Scientist: We have a nanobody against a DUF7674 domain-containing protein from Planctomycetia.

Target: MSAGREEFLSRLAANFPDVVAGFGPYSAGLLHCEVGDFRQATERAMDNGRLWEAERHFRLVAELLAVAGPELRNALEISYLEDLALGEFTPRGTEPCGSGCHGN

Starting design: QVQLVESGGGLVQAGGSLRLSCGASGTTDGIFLVGWYRQASGKQRELVASILESGNTRYADSVKGRFTISRDNAKNTVYLQMNSLKPEDTAVYYCKAFQILGWRLVSYWGQGTQVTVSS

The predicted pose of the binder on its target:
């Protein structure tokens, strides 16, 4: 059985409960927004020099990609990996999740 | 290690076209995104277009409708077709690849290729 939103949230809550607790008020039920909130937590860890924490985030992403179904894979590719990679040229926080989420 | 080599730059008249190529070699497994960037003299490097492993593309507003990014997996090459070129498109164009390798996110730049658009 391929991993979907429920597996993503379950694994995130088990490994990074503070990330899930910090999800934005408009993210619940919107996979791309939830994945985007996770990406922003990774960005904050990197910005604050907590590189070991960021590596734990990347590890979970890699593990999920190995078993992800199409919807989760798309969200991880676009709302996590692509946005993380391209964020260097797009200011963080200029696209609130409710208006800037992919795949909605 | 991944090595990227750009080609296809040159001098062209306004309104003309060029096709840039970014050839990738080395350990290319795990490359999930390739982007074309440009840097005009005295300015910061900016994203022009990007393509995901899945084929999804993204463009800067200033090039939408004129530039097309595409990929040929058999040749391990990403292209940027640039049409309706303007003097404002004059810049060094770089490709950048992003790779997830094990538990790490890494990136690589090419050496760049000059594009000059004359009036």
């Amino acid at each position: 059985m391929s991993a979907g939103r429920e597996e993503f949230l379950s694994r995130l809550a088990a490994n990074f409960p503070d990330v899930v607790a910090g999800f934005g008020p408009y993210s619940a039920g919107l996979l791309h927004c939830e994945v985007g909130d996770f990406r922003q937590a990774t960005e904050r860890a990197m910005d604050n020099g907590r590189l070991w924490e960021a590596e734990r985030h990347f590890r979970l992403v890699a593990e999920l990609l190995a078993v992800a179904g199409p919807e989760l894979r798309n969200a991880l590719e676009i709302s996590y990996l692509e946005d993380l990679a391209l964020g260097e040229f797009t200011p963080r926080g200029t696209e609130p999740c409710g208006s800037g989420c992919h795949g909605n | 290690q991944v090595q990227l080599v750009e080609s296809g730059g040159g001098l062209v008249q306004a309104g003309g076209s060029l096709r840039l190529s970014c050839g990738a070699s080395g350990t290319t497994d795990g490359i999930f995104l390739v982007g074309w960037y440009r840097q005009a003299s005295g300015k910061q490097r900016e994203l022009v277009a990007s393509i995901l492993e899945s084929g999804n593309t993204r463009y800067a507003d200033s090039v939408k409708g004129r530039f097309t990014i595409s990929r040929d997996n058999a040749k391990n090459t990403v292209y940027l077709q640039m049409n309706s070129l303007k003097p404002e498109d004059t810049a060094v164009y770089y490709c950048k690849a992003f790779q997830i390798l094990g538990w790490r996110l890494v990136s690589y730049w090419g050496q760049g290729t000059q594009v000059t658009v004359s009036s």

How does it sit?

Colleague: It lies across a mostly helical surface. Numbering each chain sequentially, binder F32, L33, L47, L52 and R58 meet the target's L81 to L86 stretch, and binder Y37 touches target F89. CDR3 reaches target residues including E55, F58, R59 and L84. All structures and binding outcomes here are computed by a model, not measured.

Scientist: The first round changes L to I at position 33 in CDR1 and L to R at position 105 in CDR3. L33 touches target E82 and L86, and L105 touches target F58 and L84. What happens?

Colleague: The variant ranks worse, with no reliable pose. Placing a charge against hydrophobic residues may be costly, but the two effects can't be separated.

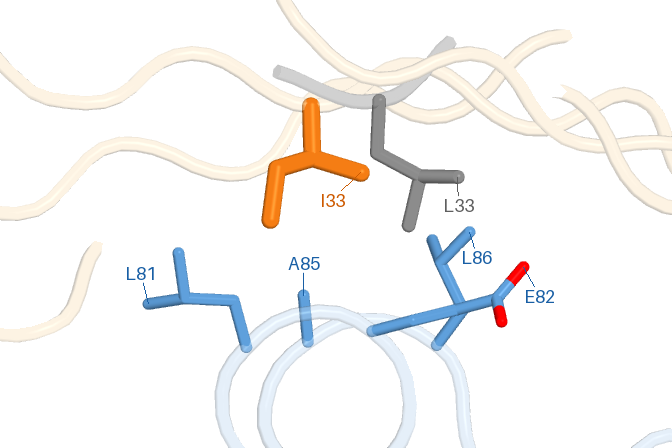
L to I at position 33 near target L81, E82, A85 and L86, with the old side chain gray, the new orange and target residues blue. In every panel, a dashed line is a polar contact in that particular model; the text follows the consensus of the predictions, so the two can differ.

Scientist: Next come W to F at position 103 and L to Y at position 105. W103, also in CDR3, lies against target R59, A62 and E63.

Colleague: This pair ranks better and becomes the reference, our best design so far. F103 meets target E55 and R59, while Y105 keeps F58 and L84 and adds M46. The ring may cover that hydrophobic patch more fully, though either substitution could contribute.

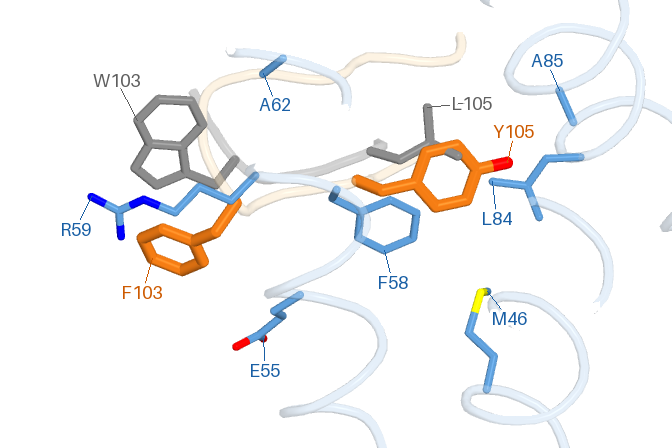
W to F at position 103 and L to Y at position 105, near target M46, E55, F58, R59 and L84.

Scientist: What about F to L at position 32 with G to N at position 102? F32 in CDR1 rests on target L81 and A85, and G102 in CDR3 grazes target F58, R59 and A62.

Colleague: It ranks far lower, and the model can't place it confidently. Leucine may cover too little of the surface under the ring, but this round doesn't isolate it.

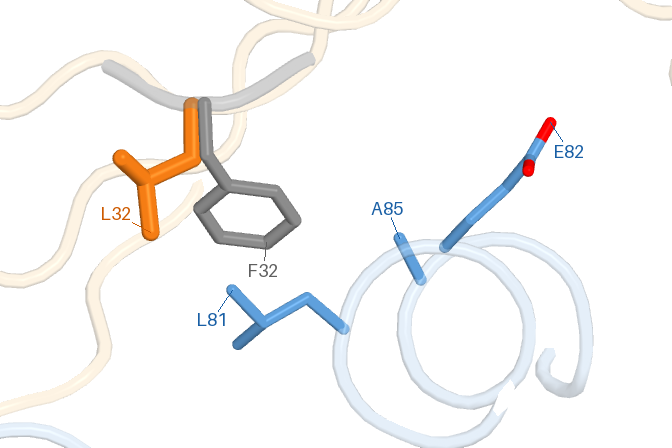
F to L at position 32, near target L81, E82 and A85.

Scientist: And N to G at position 56, in CDR2, where the asparagine only brushes target I78?

Colleague: That ranks far higher and is the new reference. G56 makes no lasting contact, but binder L52 now touches target E77, and binder S54 hydrogen bonds to it, including through the backbone. Glycine's flexibility probably lets the loop settle closer.

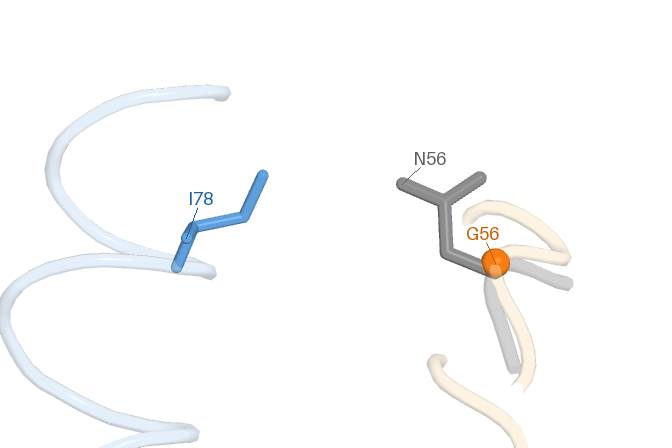
N to G at position 56, near target I78.

Scientist: Now Y to M at position 105, where the tyrosine covers target F58 and L84.

Colleague: Methionine ranks far worse. It keeps both partners and adds target A85, but CDR2 loses some contact with target E77, and binder E53 comes near that like charge. A flexible chain may seat the binder less well than a ring.

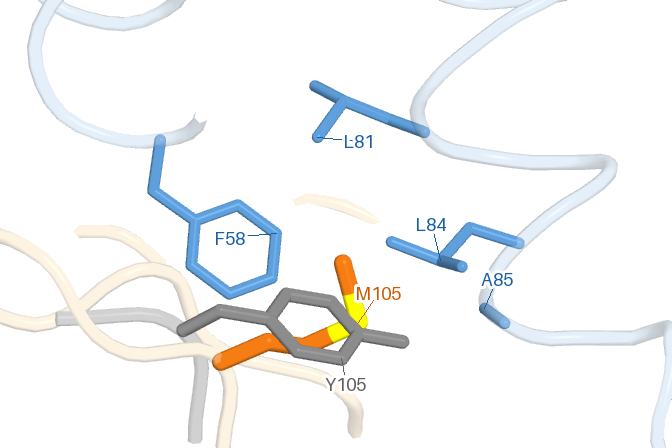
Y to M at position 105, near target F58, L81, L84 and A85.

Scientist: Take F to D at position 98 with G to N at position 102. In CDR3, F98 touches target A85, and G102 hardly meets the target.

Colleague: The combination ranks higher, so both pass into the reference. D98 still touches target A85, and N102 has no steady partner. Binder L33 gains target E82 and A85, and framework R45 gains target F89, while some contact with E77 goes. The contacts don't say which substitution helps, but N102 is evidently tolerable, which points to F32 in the earlier pairing.

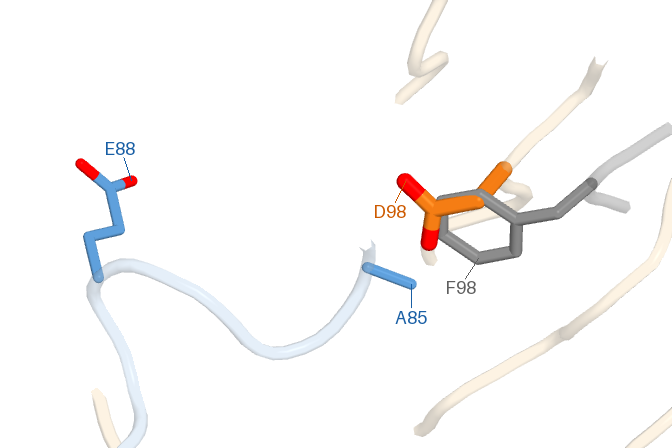
F to D at position 98, near target A85 and E88.

Scientist: How about D to G at position 98 and F to W at position 103? D98 sits on target A85, and F103 on target E55, F58 and R59.

Colleague: Together they rank far lower. G98 loses its contact, while W103 keeps all three partners and adds target A62. The missing side chain or the extra bulk could be responsible.

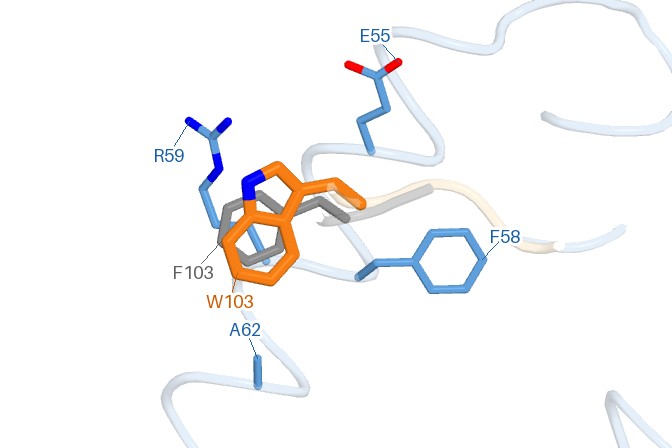
F to W at position 103, near target E55, F58, R59 and A62.

Scientist: Then S to N at position 54 and I to N at position 100. S54 hydrogen bonds to target E77, and I100 in CDR3 leans on target F58.

Colleague: This ranks far worse. The binder adopts another pose, with neither asparagine holding a contact. Disturbing a hydrogen bond and a hydrophobic contact at once may unseat it.

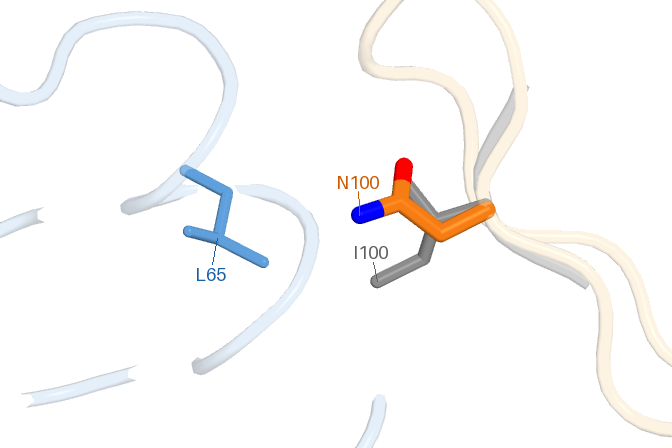
I to N at position 100, with the old binder laid onto the new pose and target L65 drawn.

Scientist: Within CDR2, consider L to V at position 52 and R to I at position 58. L52 touches target E82, and R58 forms salt bridges with target E82 and D83 and lies against L86.

Colleague: The design ranks far below the reference, without a trustworthy pose. Isoleucine can't pair with those acids, a plausible cause, though the shorter valine may matter too.

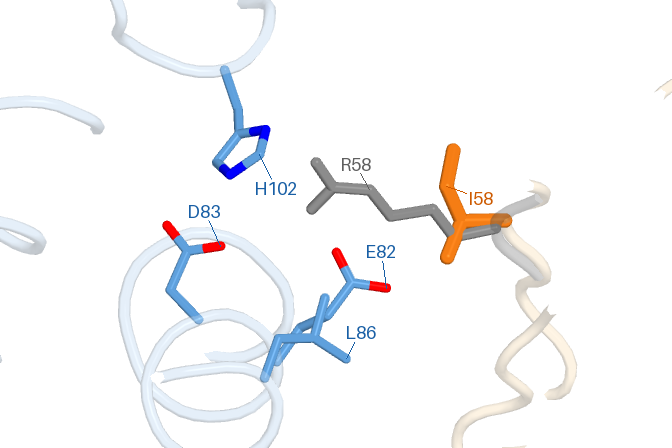
R to I at position 58, with the variant laid onto the earlier pose near target E82, D83, L86 and H102.

Scientist: What does R to N at position 58 do alone, at that same site beside target E82, D83 and L86?

Colleague: It ranks far worse. The pose shifts, N58 only skims target E82 and L86, and binder L33 loses E82. Polarity alone seems insufficient: the site probably needs arginine's charge and reach.

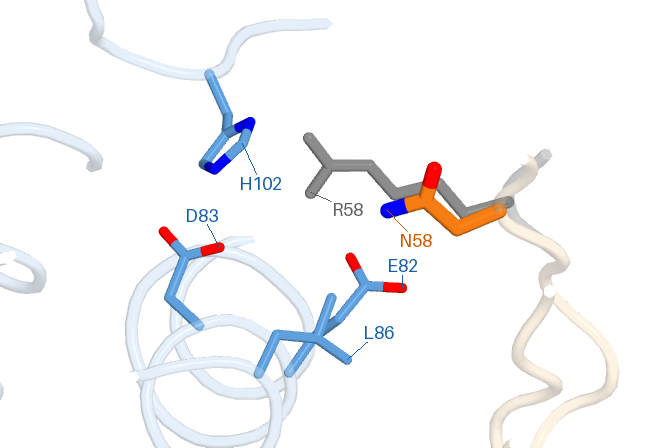
R to N at position 58, near target E82, D83, L86 and H102.

Scientist: And L to N at position 52 with R to I at position 58, both residues that contact target E82?

Colleague: That also ranks far lower. The binder sits differently, and neither new residue keeps hold of the target. This fits a need for the salt bridges, leaving the role of position 52 unresolved.

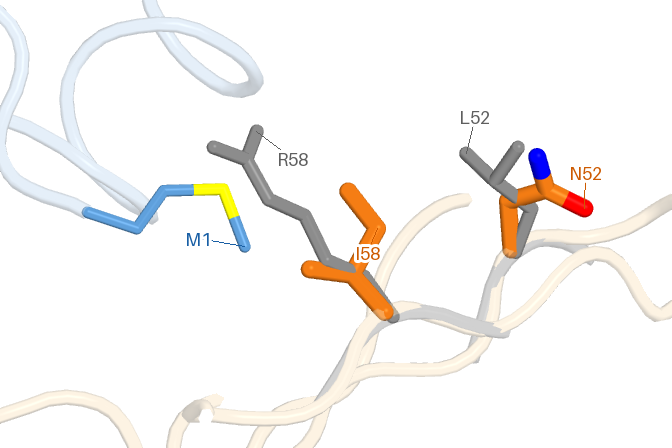
R to I at position 58 and L to N at position 52, with the old binder laid onto the new pose and target M1 drawn.

Scientist: Next are S to G at position 54 and D to S at position 98, whose partners are target E77 and A85 respectively.

Colleague: The pair ranks lower. G54 has no hydroxyl to offer target E77, and S98 scarcely reaches target A85. Either loss could account for it.

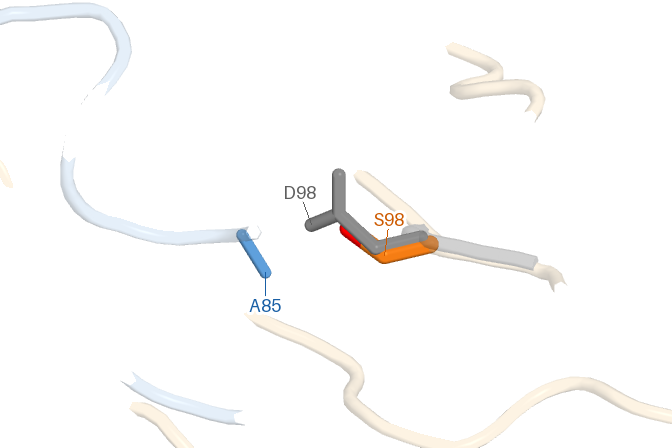
D to S at position 98, near target A85.

Scientist: What of F to I at position 32 and L to E at position 52? F32 covers target L81 and A85, and L52 meets target E82.

Colleague: They rank far worse, and no dependable pose emerges. The ring is gone, and the new glutamate may be repelled by target E77 and E82.

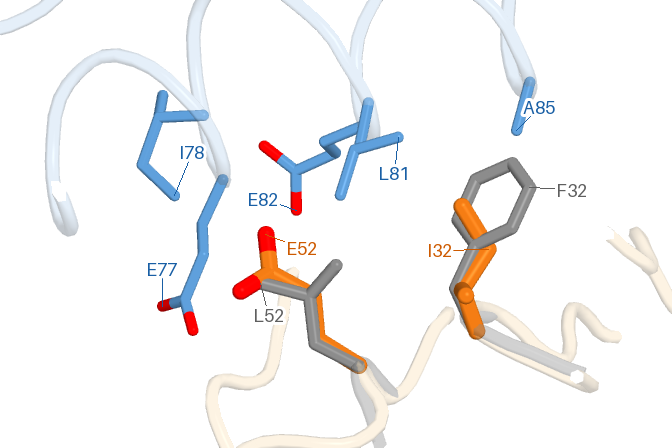
F to I at position 32 and L to E at position 52, with the variant laid onto the earlier pose near target E77, I78, L81, E82 and A85.

Scientist: Suppose F goes to T at position 32 and Y to V at position 105. These rings contact target L81 and A85, and target M46, F58 and L84, respectively.

Colleague: The result ranks far lower, its placement uncertain. Two short, branched side chains probably leave both hydrophobic patches poorly covered.

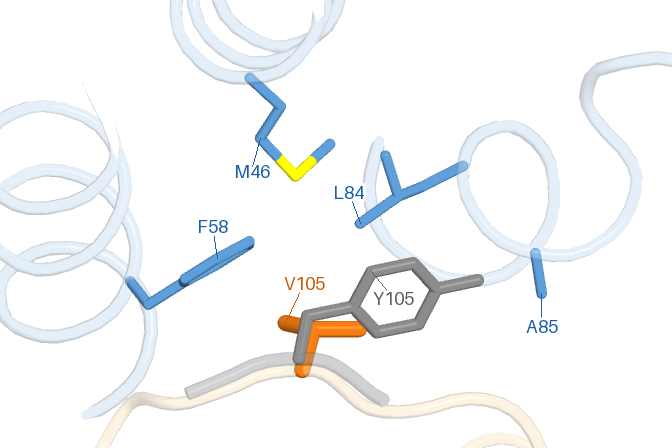
Y to V at position 105, with the variant laid onto the earlier pose near target M46, F58, L84 and A85.

Scientist: And just Y to L at position 105, against the same target M46, F58 and L84?

Colleague: Leucine ranks worse. It keeps all three partners, although binder L33 loses target A85. Taken with methionine, this suggests that the ring's shape matters beyond simply making contact.

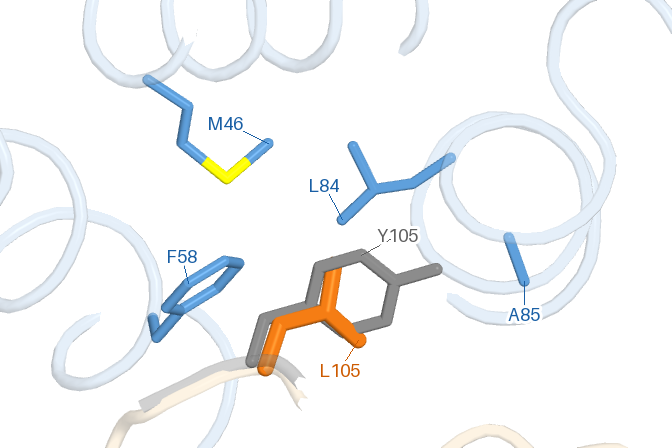
Y to L at position 105, near target M46, F58, L84 and A85.

Scientist: Now F to G at position 32 with S to T at position 50. F32 rests on target L81 and A85, while S50 in CDR2 is marginally near target E82 and L86.

Colleague: This ranks far worse. T50 gains a hydrogen bond to target E82, but G32 holds nothing, and binder L33, F103 and Y105 each lose a contact. Losing the ring likely outweighs the new bond.

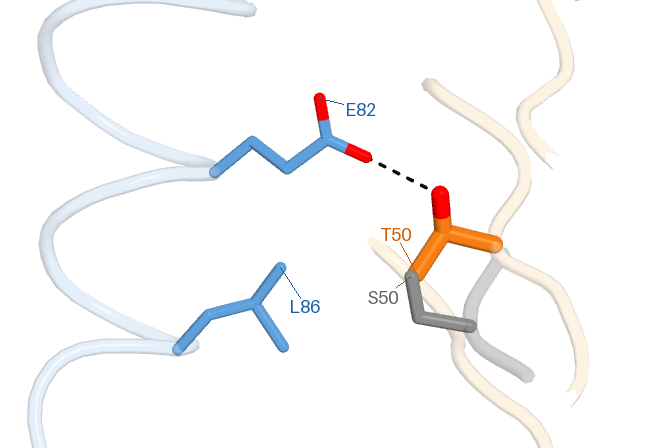
S to T at position 50, near target E82 and L86.

Scientist: Which design comes out best?

Colleague: The reference from round six, carrying G56, D98, N102, F103 and Y105. It ranks far better than the start, with a confidently predicted interface.

Final design: QVQLVESGGGLVQAGGSLRLSCGASGTTDGIFLVGWYRQASGKQRELVASILESGGTRYADSVKGRFTISRDNAKNTVYLQMNSLKPEDTAVYYCKADQILNFRYVSYWGQGTQVTVSS

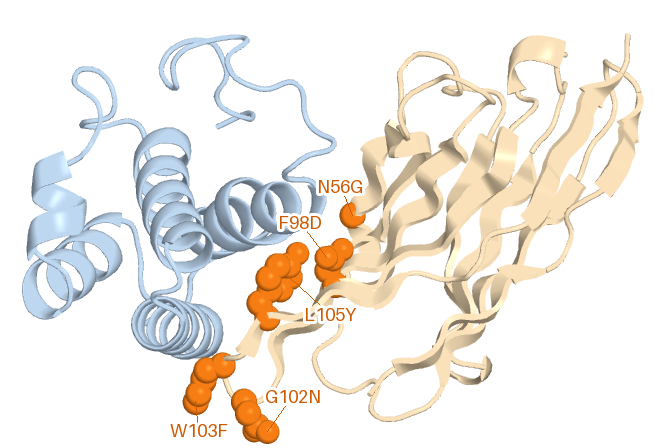
The final complex, with the target pale blue, the binder pale orange and side chains that differ from the start as orange spheres.

Scientist: So what does this target want?

Colleague: Single substitutions give the clearest evidence. The predictions favor a long, positive side chain at binder position 58 facing target E82 and D83, tyrosine at 105 over target M46, F58 and L84, and glycine at 56, apparently helping binder S54 reach target E77.

Less certainly, since these changed only in pairs, they favor keeping binder F32 on target L81 and A85, L52 on target E82, and I100 and F103 on target F58, along with D98 and N102. They disfavor losing the ring at 32 or 105, removing the charge at 58, and probably placing an acid at 52 beside the target's glutamates.